# Mutating a minibinder against an HTH HARE-type domain-containing protein

The target is an HTH HARE-type domain-containing protein from Amniota.

Target sequence: MKEMKQRRKKERTWAEAARLVLENYSDAPMTPKQILQVIEAEGLKEMRNGTSPLACLNAMLHSNSRGGDGLFYKLPGRISLFTLK

Starting binder sequence: SLTLAEQLYAVFERLSPRDRRRVKREFRRIRRAARRGELTGEQMFEAVVRALSRYASRRDRRRLEELYRKYIGFPQGYLFKSMERLIKEVLRQ

Computed backbone of the complex, before any changes:
């Protein structure tokens, strides 16, 4: 653990951050709140002024799970659960 | 900011050489149990924190208590993968 494993040279998008969580840290489909917890704990996205991170992430996940070529799959059901396609 | 695994590794680094060897033995037992599918991420995290707390200074035991409270409710996959990374790095030393 001597190396700084998450040195970022540029800002990630929400989609990139969520993909990293679901690829590297998920053992089951996750809610937006759970995905955000890991994004924050691992420093995967810089949090910006005046916005709700959860609202931004949630909007991105729903938008990017529509249609056949979205990055994410939203499981059917009352609770919004996401995984990678 | 520092990840969970990085903060736990810092505690390991502050241990004496003797206590590092003791923690490594405990970490090998934890890794074996995890490879057998016997531990959830939460259980693995608890076992790692317990092993470090046994030998840590009073100051570092307080840090470990704070880390435990902060992270114990996190997703099981995150806890499991974070502990796997930590154990791998510790046992590489």
């Amino acid at each position: 653990m001597k190396e700084m494993k998450q040195r970022r040279k540029k800002e990630r998008t929400w989609a990139e951050a969520a993909r990293l969580v679901l690829e590297n840290y998920s053992d089951a489909p996750m809610t937006p709140k759970q995905i955000l917890q890991v994004i924050e704990a691992e420093g995967l996205k810089e949090m910006r002024n005046g916005t709700s991170p959860l609202a931004c992430l949630n909007a991105m996940l729903h938008s990017n799970s529509r249609g056949g070529d979205g990055l994410f799959y939203k499981l059917p059901g009352r609770i919004s659960l996401f995984t990678l396609k | 900011s520092l990840t969970l695994a990085e903060q736990l590794y810092a505690v390991f680094e502050r241990l004496s050489p003797r206590d590092r060897r003791r923690v490594k033995r405990e970490f090998r037992r934890i890794r074996r149990a995890a490879r057998r599918g016997e531990l959830t991420g939460e259980q693995m995290f608890e076992a790692v924190v317990r092993a470090l707390s046994r030998y840590a200074s009073r100051r570092d035991r307080r840090r470990l208590e704070e880390l435990y409270r902060k992270y114990i409710g996190f997703p099981q996959g995150y806890l499991f993968k974070s502990m796997e990374r930590l154990i791998k790095e510790v046992l590489r030393q």

Every structure and outcome here is a model prediction, not an experimental result.

## Glutamate 6 to phenylalanine

With the starting binder as the reference, the design carrying glutamate 6 to phenylalanine is predicted to associate less readily. Neither side chain at this helix 1 position makes steady contact with the target. Elsewhere, binder Tyr78 loses its packing against target Ala41, so the cost may be indirect.

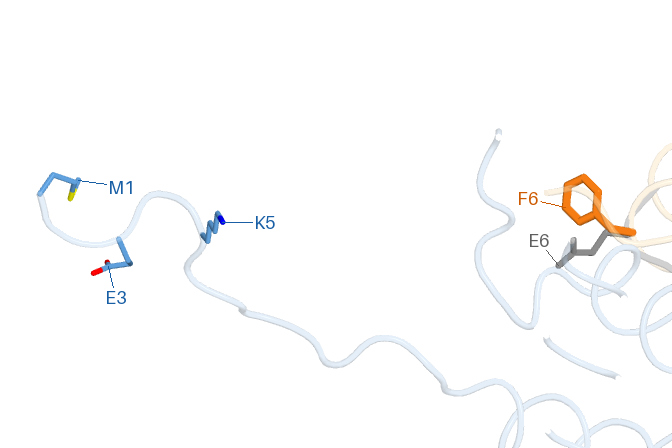
Glutamate 6 to phenylalanine with target Met1, Glu3 and Lys5; close-ups show old side chains in gray, new ones in orange and target residues in blue. Each close-up shows one of several predicted models, with close polar atoms joined by dashes; only those that persist from model to model count as bonds in the text.

## Phenylalanine 74 to alanine and tyrosine 78 to isoleucine

The sequence containing phenylalanine 74 to alanine and tyrosine 78 to isoleucine is predicted to bind far more loosely, with no reliable placement on the target.

In the reference, the binder's loop residue Phe74 rests against target Gln37. Tyr78, in helix 5, packs against target Tyr25, Val38, Ala41 and Glu42, hydrogen-bonds to Glu42, and shares a backbone-to-backbone hydrogen bond with Tyr25. Losing two rings and a hydroxyl plausibly removes much of the interface, though the blame cannot be divided between the mutations.

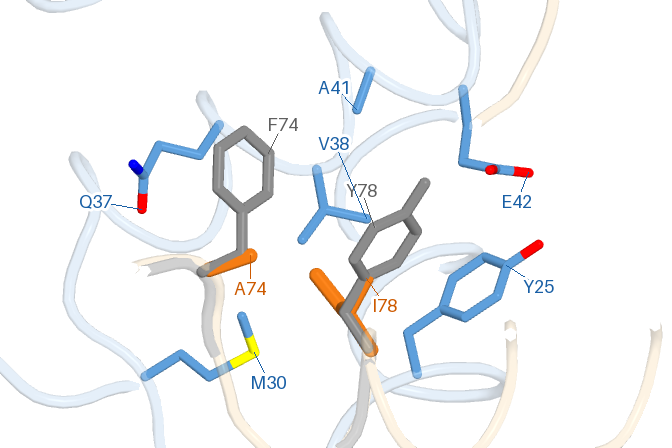
Phenylalanine 74 to alanine and tyrosine 78 to isoleucine, overlaid on the reference pose, with target Tyr25, Gln37, Val38 and Glu42.

## Glutamate 84 to leucine

Predicted affinity after glutamate 84 to leucine stands below that of the reference. This helix 5 position has no lasting target contact with either side chain, so the contacts leave the decline unexplained.

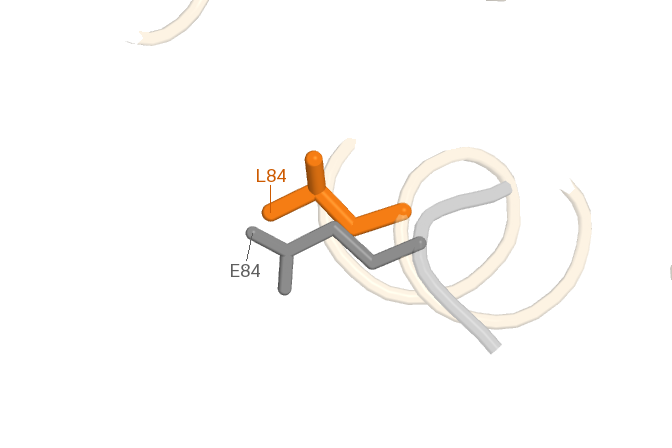
Glutamate 84 to leucine, with no target residue close enough to draw.

## Glutamate 6 to leucine

With glutamate 6 to leucine, computed binding goes down. Like phenylalanine, leucine finds no steady partner on the target. Both replacements trade a negative charge for a hydrophobic group, which suggests that this position prefers a charged or polar residue.

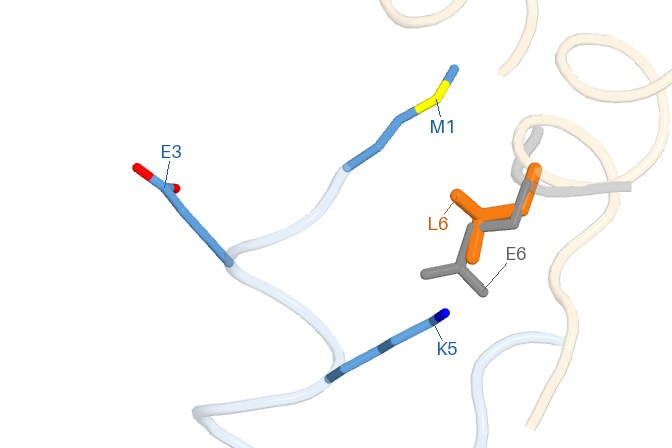
Glutamate 6 to leucine with target Met1, Glu3 and Lys5.

## Leucine 2 to phenylalanine and glutamate 89 to tryptophan

The design combining leucine 2 to phenylalanine and glutamate 89 to tryptophan is expected to associate about as readily as the reference, which stays in place. Binder Leu2, in the N-terminal loop, only grazes target Ala41, and Phe2 gives up even that. Position 89, in helix 5, makes no steady contact before or after. Neither new ring engages the target.

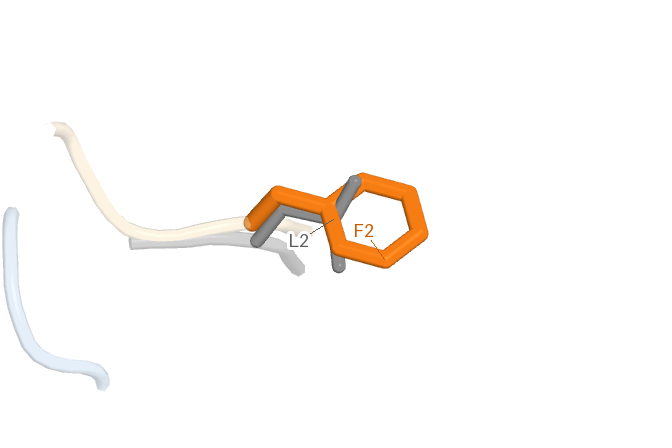
Leucine 2 to phenylalanine, with no target residue within drawing range.

## Valine 11 to isoleucine

The sequence containing valine 11 to isoleucine is predicted to bind with essentially unchanged tightness and is not kept. The mutation adds one carbon to a branched helix 1 side chain that has no persistent target contact in either form.

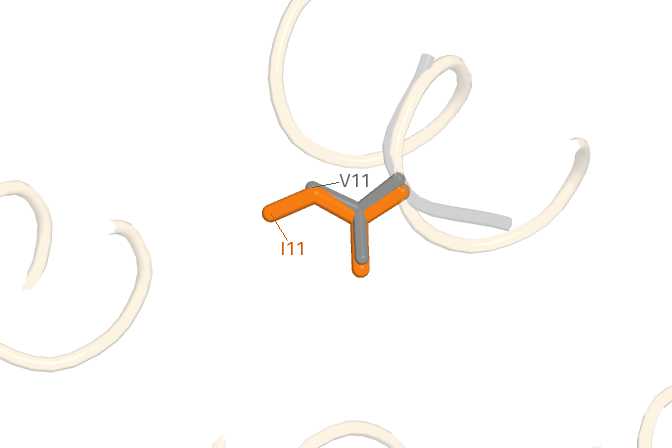
Valine 11 to isoleucine, with no target residue near enough to show.

## Phenylalanine 74 to tryptophan

Modelled affinity after phenylalanine 74 to tryptophan stands far below that of the reference, and the binder's position becomes uncertain. Phenylalanine packs against Gln37 on the target's helix. Tryptophan is also aromatic, but its larger double ring may not fit the same space.

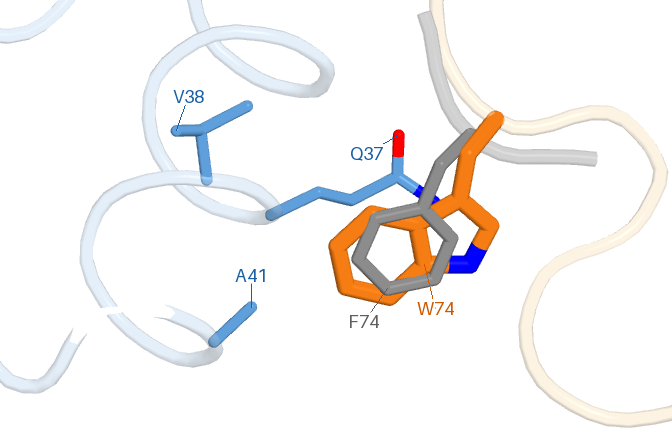
Phenylalanine 74 to tryptophan with target Gln37, Val38 and Ala41.

## Alanine 5 to proline and serine 82 to aspartate

With alanine 5 to proline and serine 82 to aspartate, predicted binding drops sharply and no dependable pose emerges. Binder Ala5 has no steady target contact, while Ser82 brushes target Glu42. Proline could distort helix 1, and aspartate could repel the like-charged Glu42. Either or both may be responsible.

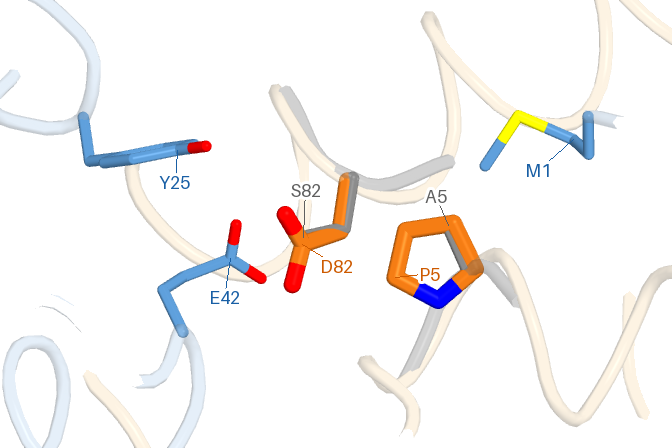
Alanine 5 to proline and serine 82 to aspartate, overlaid on the reference pose, with target Met1, Tyr25 and Glu42.

## Arginine 85 to tyrosine and glutamate 89 to methionine

The design with arginine 85 to tyrosine and glutamate 89 to methionine is predicted to associate much less readily. From helix 5, binder Arg85 hydrogen-bonds to target Tyr25 and forms a salt bridge with Glu42. Tyr85 keeps neither, Met89 adds no contact, and binder Tyr78 loses its packing on Ala41. The missing polar links are a likely cause, although neither mutation is tested alone.

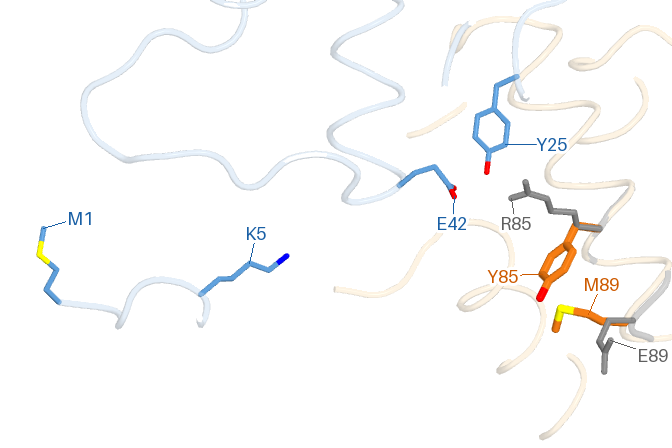
Arginine 85 to tyrosine and glutamate 89 to methionine with target Met1, Lys5, Tyr25 and Glu42.

## Threonine 3 to methionine

The sequence containing threonine 3 to methionine is expected to bind far more loosely. Binder Thr3, in the N-terminal loop, lies against target Glu42. Met3 keeps that packing and adds a backbone hydrogen bond to Glu42, while binder Leu2 gains packing on target Tyr25.

However, binder Arg85 loses both polar links, and Tyr78 loses contact with Ala41. The longer side chain seems to rearrange this region: a local gain can cost more valuable contacts elsewhere.

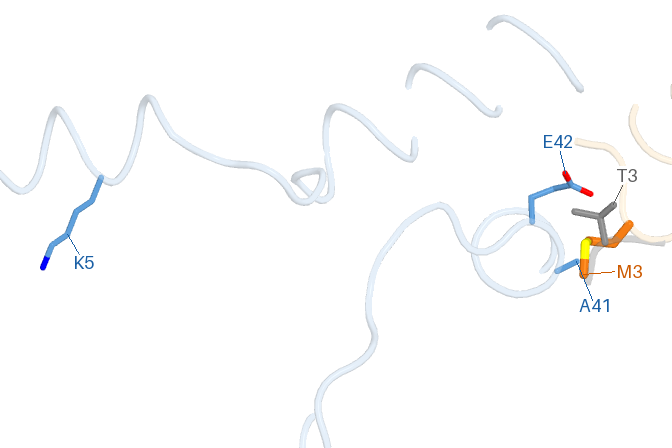
Threonine 3 to methionine with target Lys5, Ala41 and Glu42.

## Leucine 2 to isoleucine and glutamate 6 to leucine

Computed affinity after leucine 2 to isoleucine and glutamate 6 to leucine stands far below that of the reference. Binder Ile2 grazes target Ala41 as leucine does, and Leu6 again has no steady contact. Since Leu6 alone costs less, Ile2 appears to add a penalty in this pairing, for reasons the contacts do not reveal.

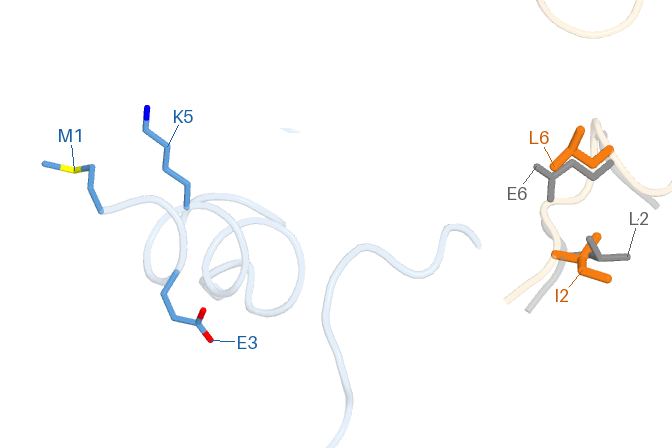
Leucine 2 to isoleucine and glutamate 6 to leucine with target Met1, Glu3 and Lys5.

## Lysine 81 to isoleucine

With lysine 81 to isoleucine, modelled binding falls steeply. Both side chains pack from helix 5 against Tyr25 in the target's loop, but the mutant loses the salt bridge from binder Arg85 to target Glu42 and the packing of binder Tyr78 on Ala41. Isoleucine is shorter and branches close to the backbone, so it may meet Tyr25 in a way that displaces its neighbors.

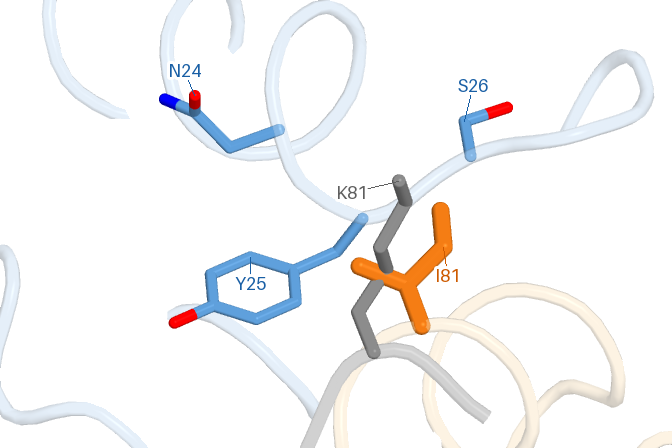
Lysine 81 to isoleucine with target Asn24, Tyr25 and Ser26.

## Lysine 81 to tyrosine and arginine 85 to lysine

The design with lysine 81 to tyrosine and arginine 85 to lysine is predicted to associate more readily. It becomes the reference, and both mutations carry forward.

Binder Tyr81 still packs on target Tyr25, now offering a flat ring that may suit an aromatic partner. Lys85 keeps the hydrogen bond to Tyr25 but lacks the salt bridge to Glu42. That bridge is therefore dispensable in this combination, although the gain cannot be assigned to either mutation alone.

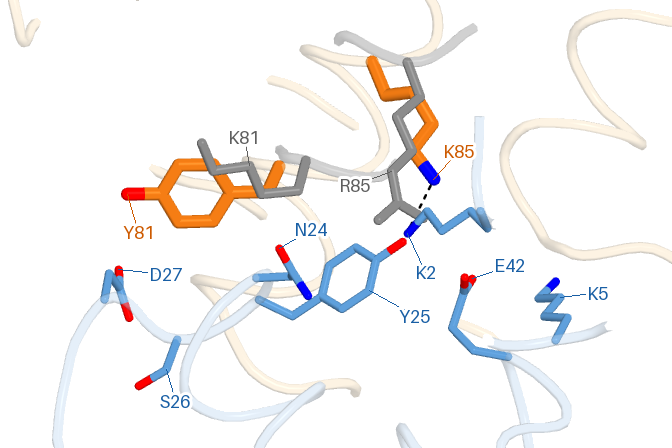
Lysine 81 to tyrosine and arginine 85 to lysine with target Asn24, Tyr25, Ser26, Asp27 and Glu42.

## Tyrosine 78 to histidine and tyrosine 81 to histidine

The sequence containing tyrosine 78 to histidine and tyrosine 81 to histidine is predicted to bind far more loosely, without a trustworthy pose. Both binder tyrosines lie against target Tyr25, and Tyr78 also reaches Val38, Ala41 and Glu42. Histidine's smaller, more polar ring probably covers this surface poorly, though the two effects cannot be separated.

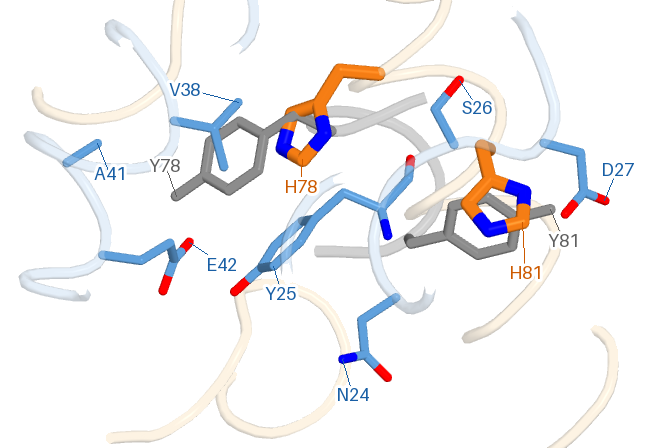
Tyrosines 78 and 81 to histidine with target Tyr25, Val38, Ala41 and Glu42.

## Leucine 4 to proline

Predicted affinity after leucine 4 to proline stands above that of the reference. This design becomes the new reference, retaining Tyr81 and Lys85.

Binder Leu4 has no steady target contact, whereas Pro4 lightly touches target Ala41 and Glu42. Proline is often well tolerated at the very start of a helix, as here in helix 1. Its rigidity may steady the segment next to Thr3, which could matter more than the faint new contacts.

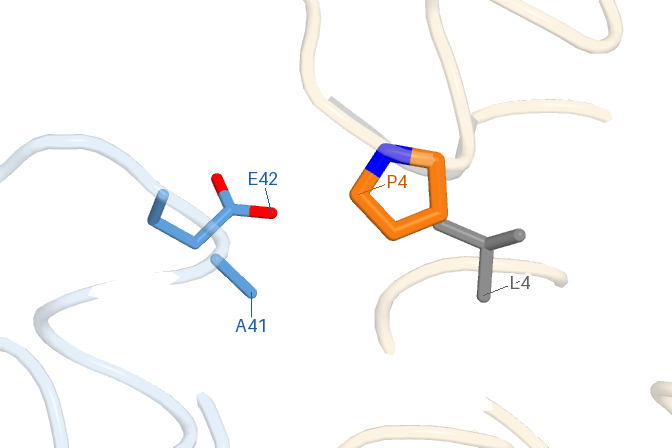
Leucine 4 to proline with target Ala41 and Glu42.

## Threonine 3 to phenylalanine and proline 75 to glutamate

With threonine 3 to phenylalanine and proline 75 to glutamate, expected binding goes down heavily, and the binder cannot be placed with confidence. In the reference, binder Thr3 meets target Glu42, while the loop residue Pro75 nestles against Met30, Gln34 and Val38. Phenylalanine may crowd the first site, and glutamate brings charge to the partly hydrophobic second. Their separate costs are unknown.

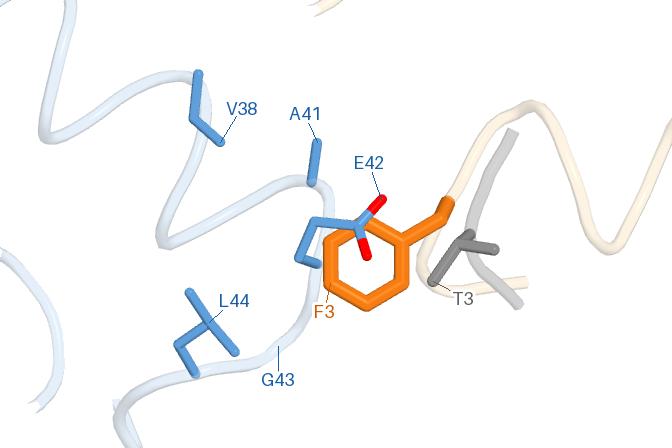
Threonine 3 to phenylalanine, overlaid on the reference pose, with target Val38, Ala41, Glu42 and Leu44.

## Tyrosine 78 to threonine

The design with tyrosine 78 to threonine is predicted to associate far less readily and has no reliable pose. Here position 78 changes alone. Threonine retains a hydroxyl but is probably too short to span target Tyr25, Val38, Ala41 and Glu42. The designs containing isoleucine or histidine here are also consistent with a need for tyrosine's reach.

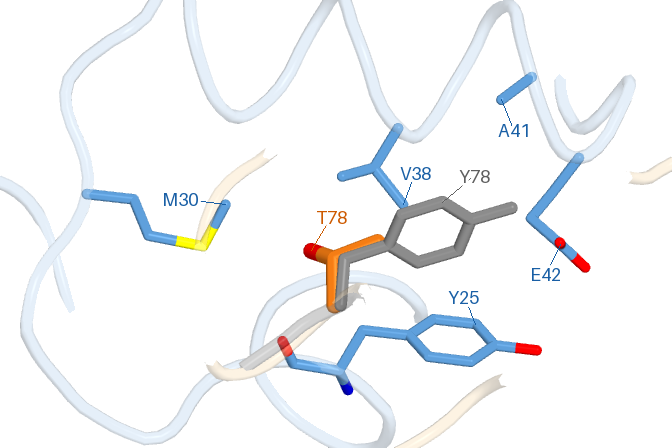
Tyrosine 78 to threonine, overlaid on the reference pose, with target Tyr25, Met30, Val38, Ala41 and Glu42.

## Proline 75 to serine and tyrosine 81 to lysine

The sequence containing proline 75 to serine and tyrosine 81 to lysine is modelled as binding much more loosely. Binder Ser75 only skims target Tyr25, Met30 and Gln34, giving up proline's contact with Val38. Lys81 still packs on Tyr25, and binder Phe74 gains packing on Ala41. Both the looser loop fit and the missing ring at position 81 may contribute.

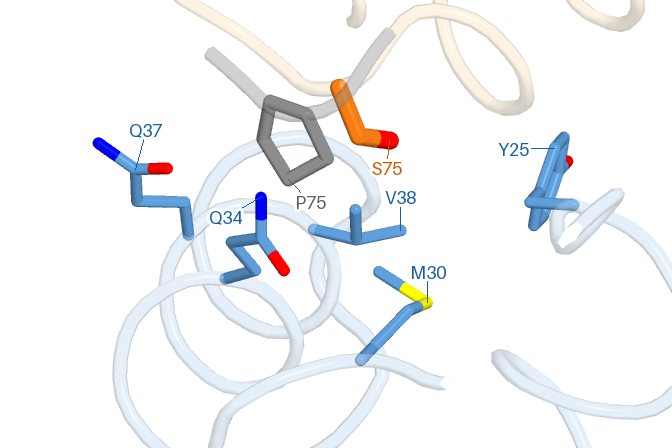
Proline 75 to serine with target Tyr25, Met30, Gln34, Gln37 and Val38.

## Proline 75 to alanine

Computed affinity after proline 75 to alanine stands below that of the reference. Binder Ala75 makes only glancing contact with target Met30 and Gln34 and none with Val38. This single mutation suggests that proline's ring matters, probably by filling the patch and stiffening the loop.

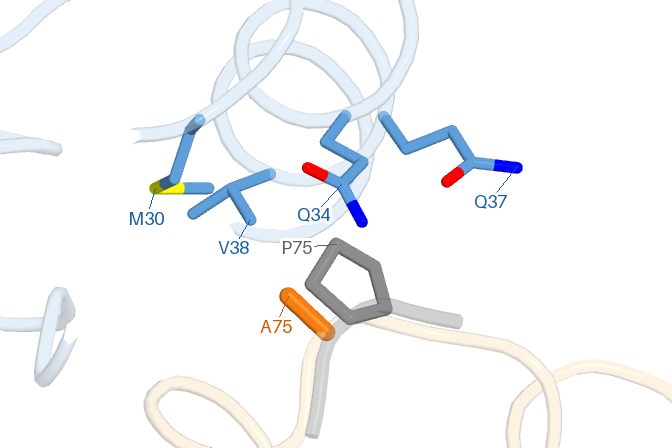
Proline 75 to alanine with target Met30, Gln34, Gln37 and Val38.

## The final design and the target's preferences

The best design carries leucine 4 to proline, lysine 81 to tyrosine and arginine 85 to lysine. It is predicted to bind far better than the starting binder, with a confidently modelled interface.

Final binder sequence: SLTPAEQLYAVFERLSPRDRRRVKREFRRIRRAARRGELTGEQMFEAVVRALSRYASRRDRRRLEELYRKYIGFPQGYLFYSMEKLIKEVLRQ

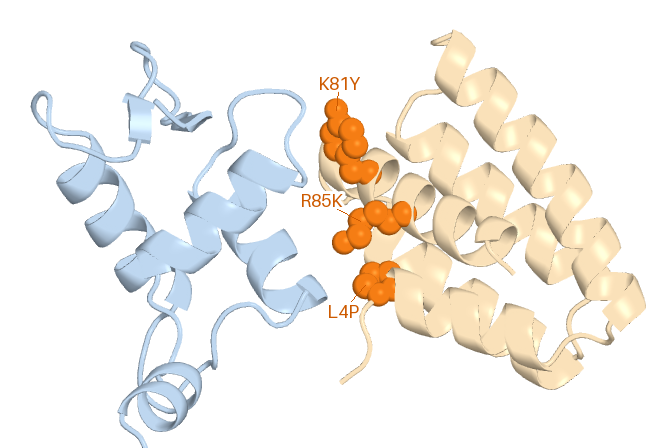
The whole final complex, with the target in pale blue, the binder in pale orange and side chains that differ from the start as orange spheres.

The predictions favor a binder that covers both the target's loop around Tyr25 and its helical face from Gln34 to Glu42. Binder Tyr78 links the two through broad packing and hydrogen bonds. Beside it, Gly77 makes a backbone hydrogen bond to target Asp27 in the final model. The preceding binder loop does best with phenylalanine at 74 against Gln37 and proline at 75 against Met30, Gln34 and Val38.

At target Tyr25, the favored pairing is an aromatic Tyr81 with a hydrogen-bonding Lys85, which needs no salt bridge to Glu42. Near the binder's N-terminus, the predictions prefer a compact Thr3 against Glu42, followed by a rigid Pro4.

They argue against smaller side chains at binder positions 75 and 78, bulkier ones at 3 and 74, isoleucine at 81, and hydrophobic replacements for Glu6 or Glu84, even though those glutamates make no steady contact with the target.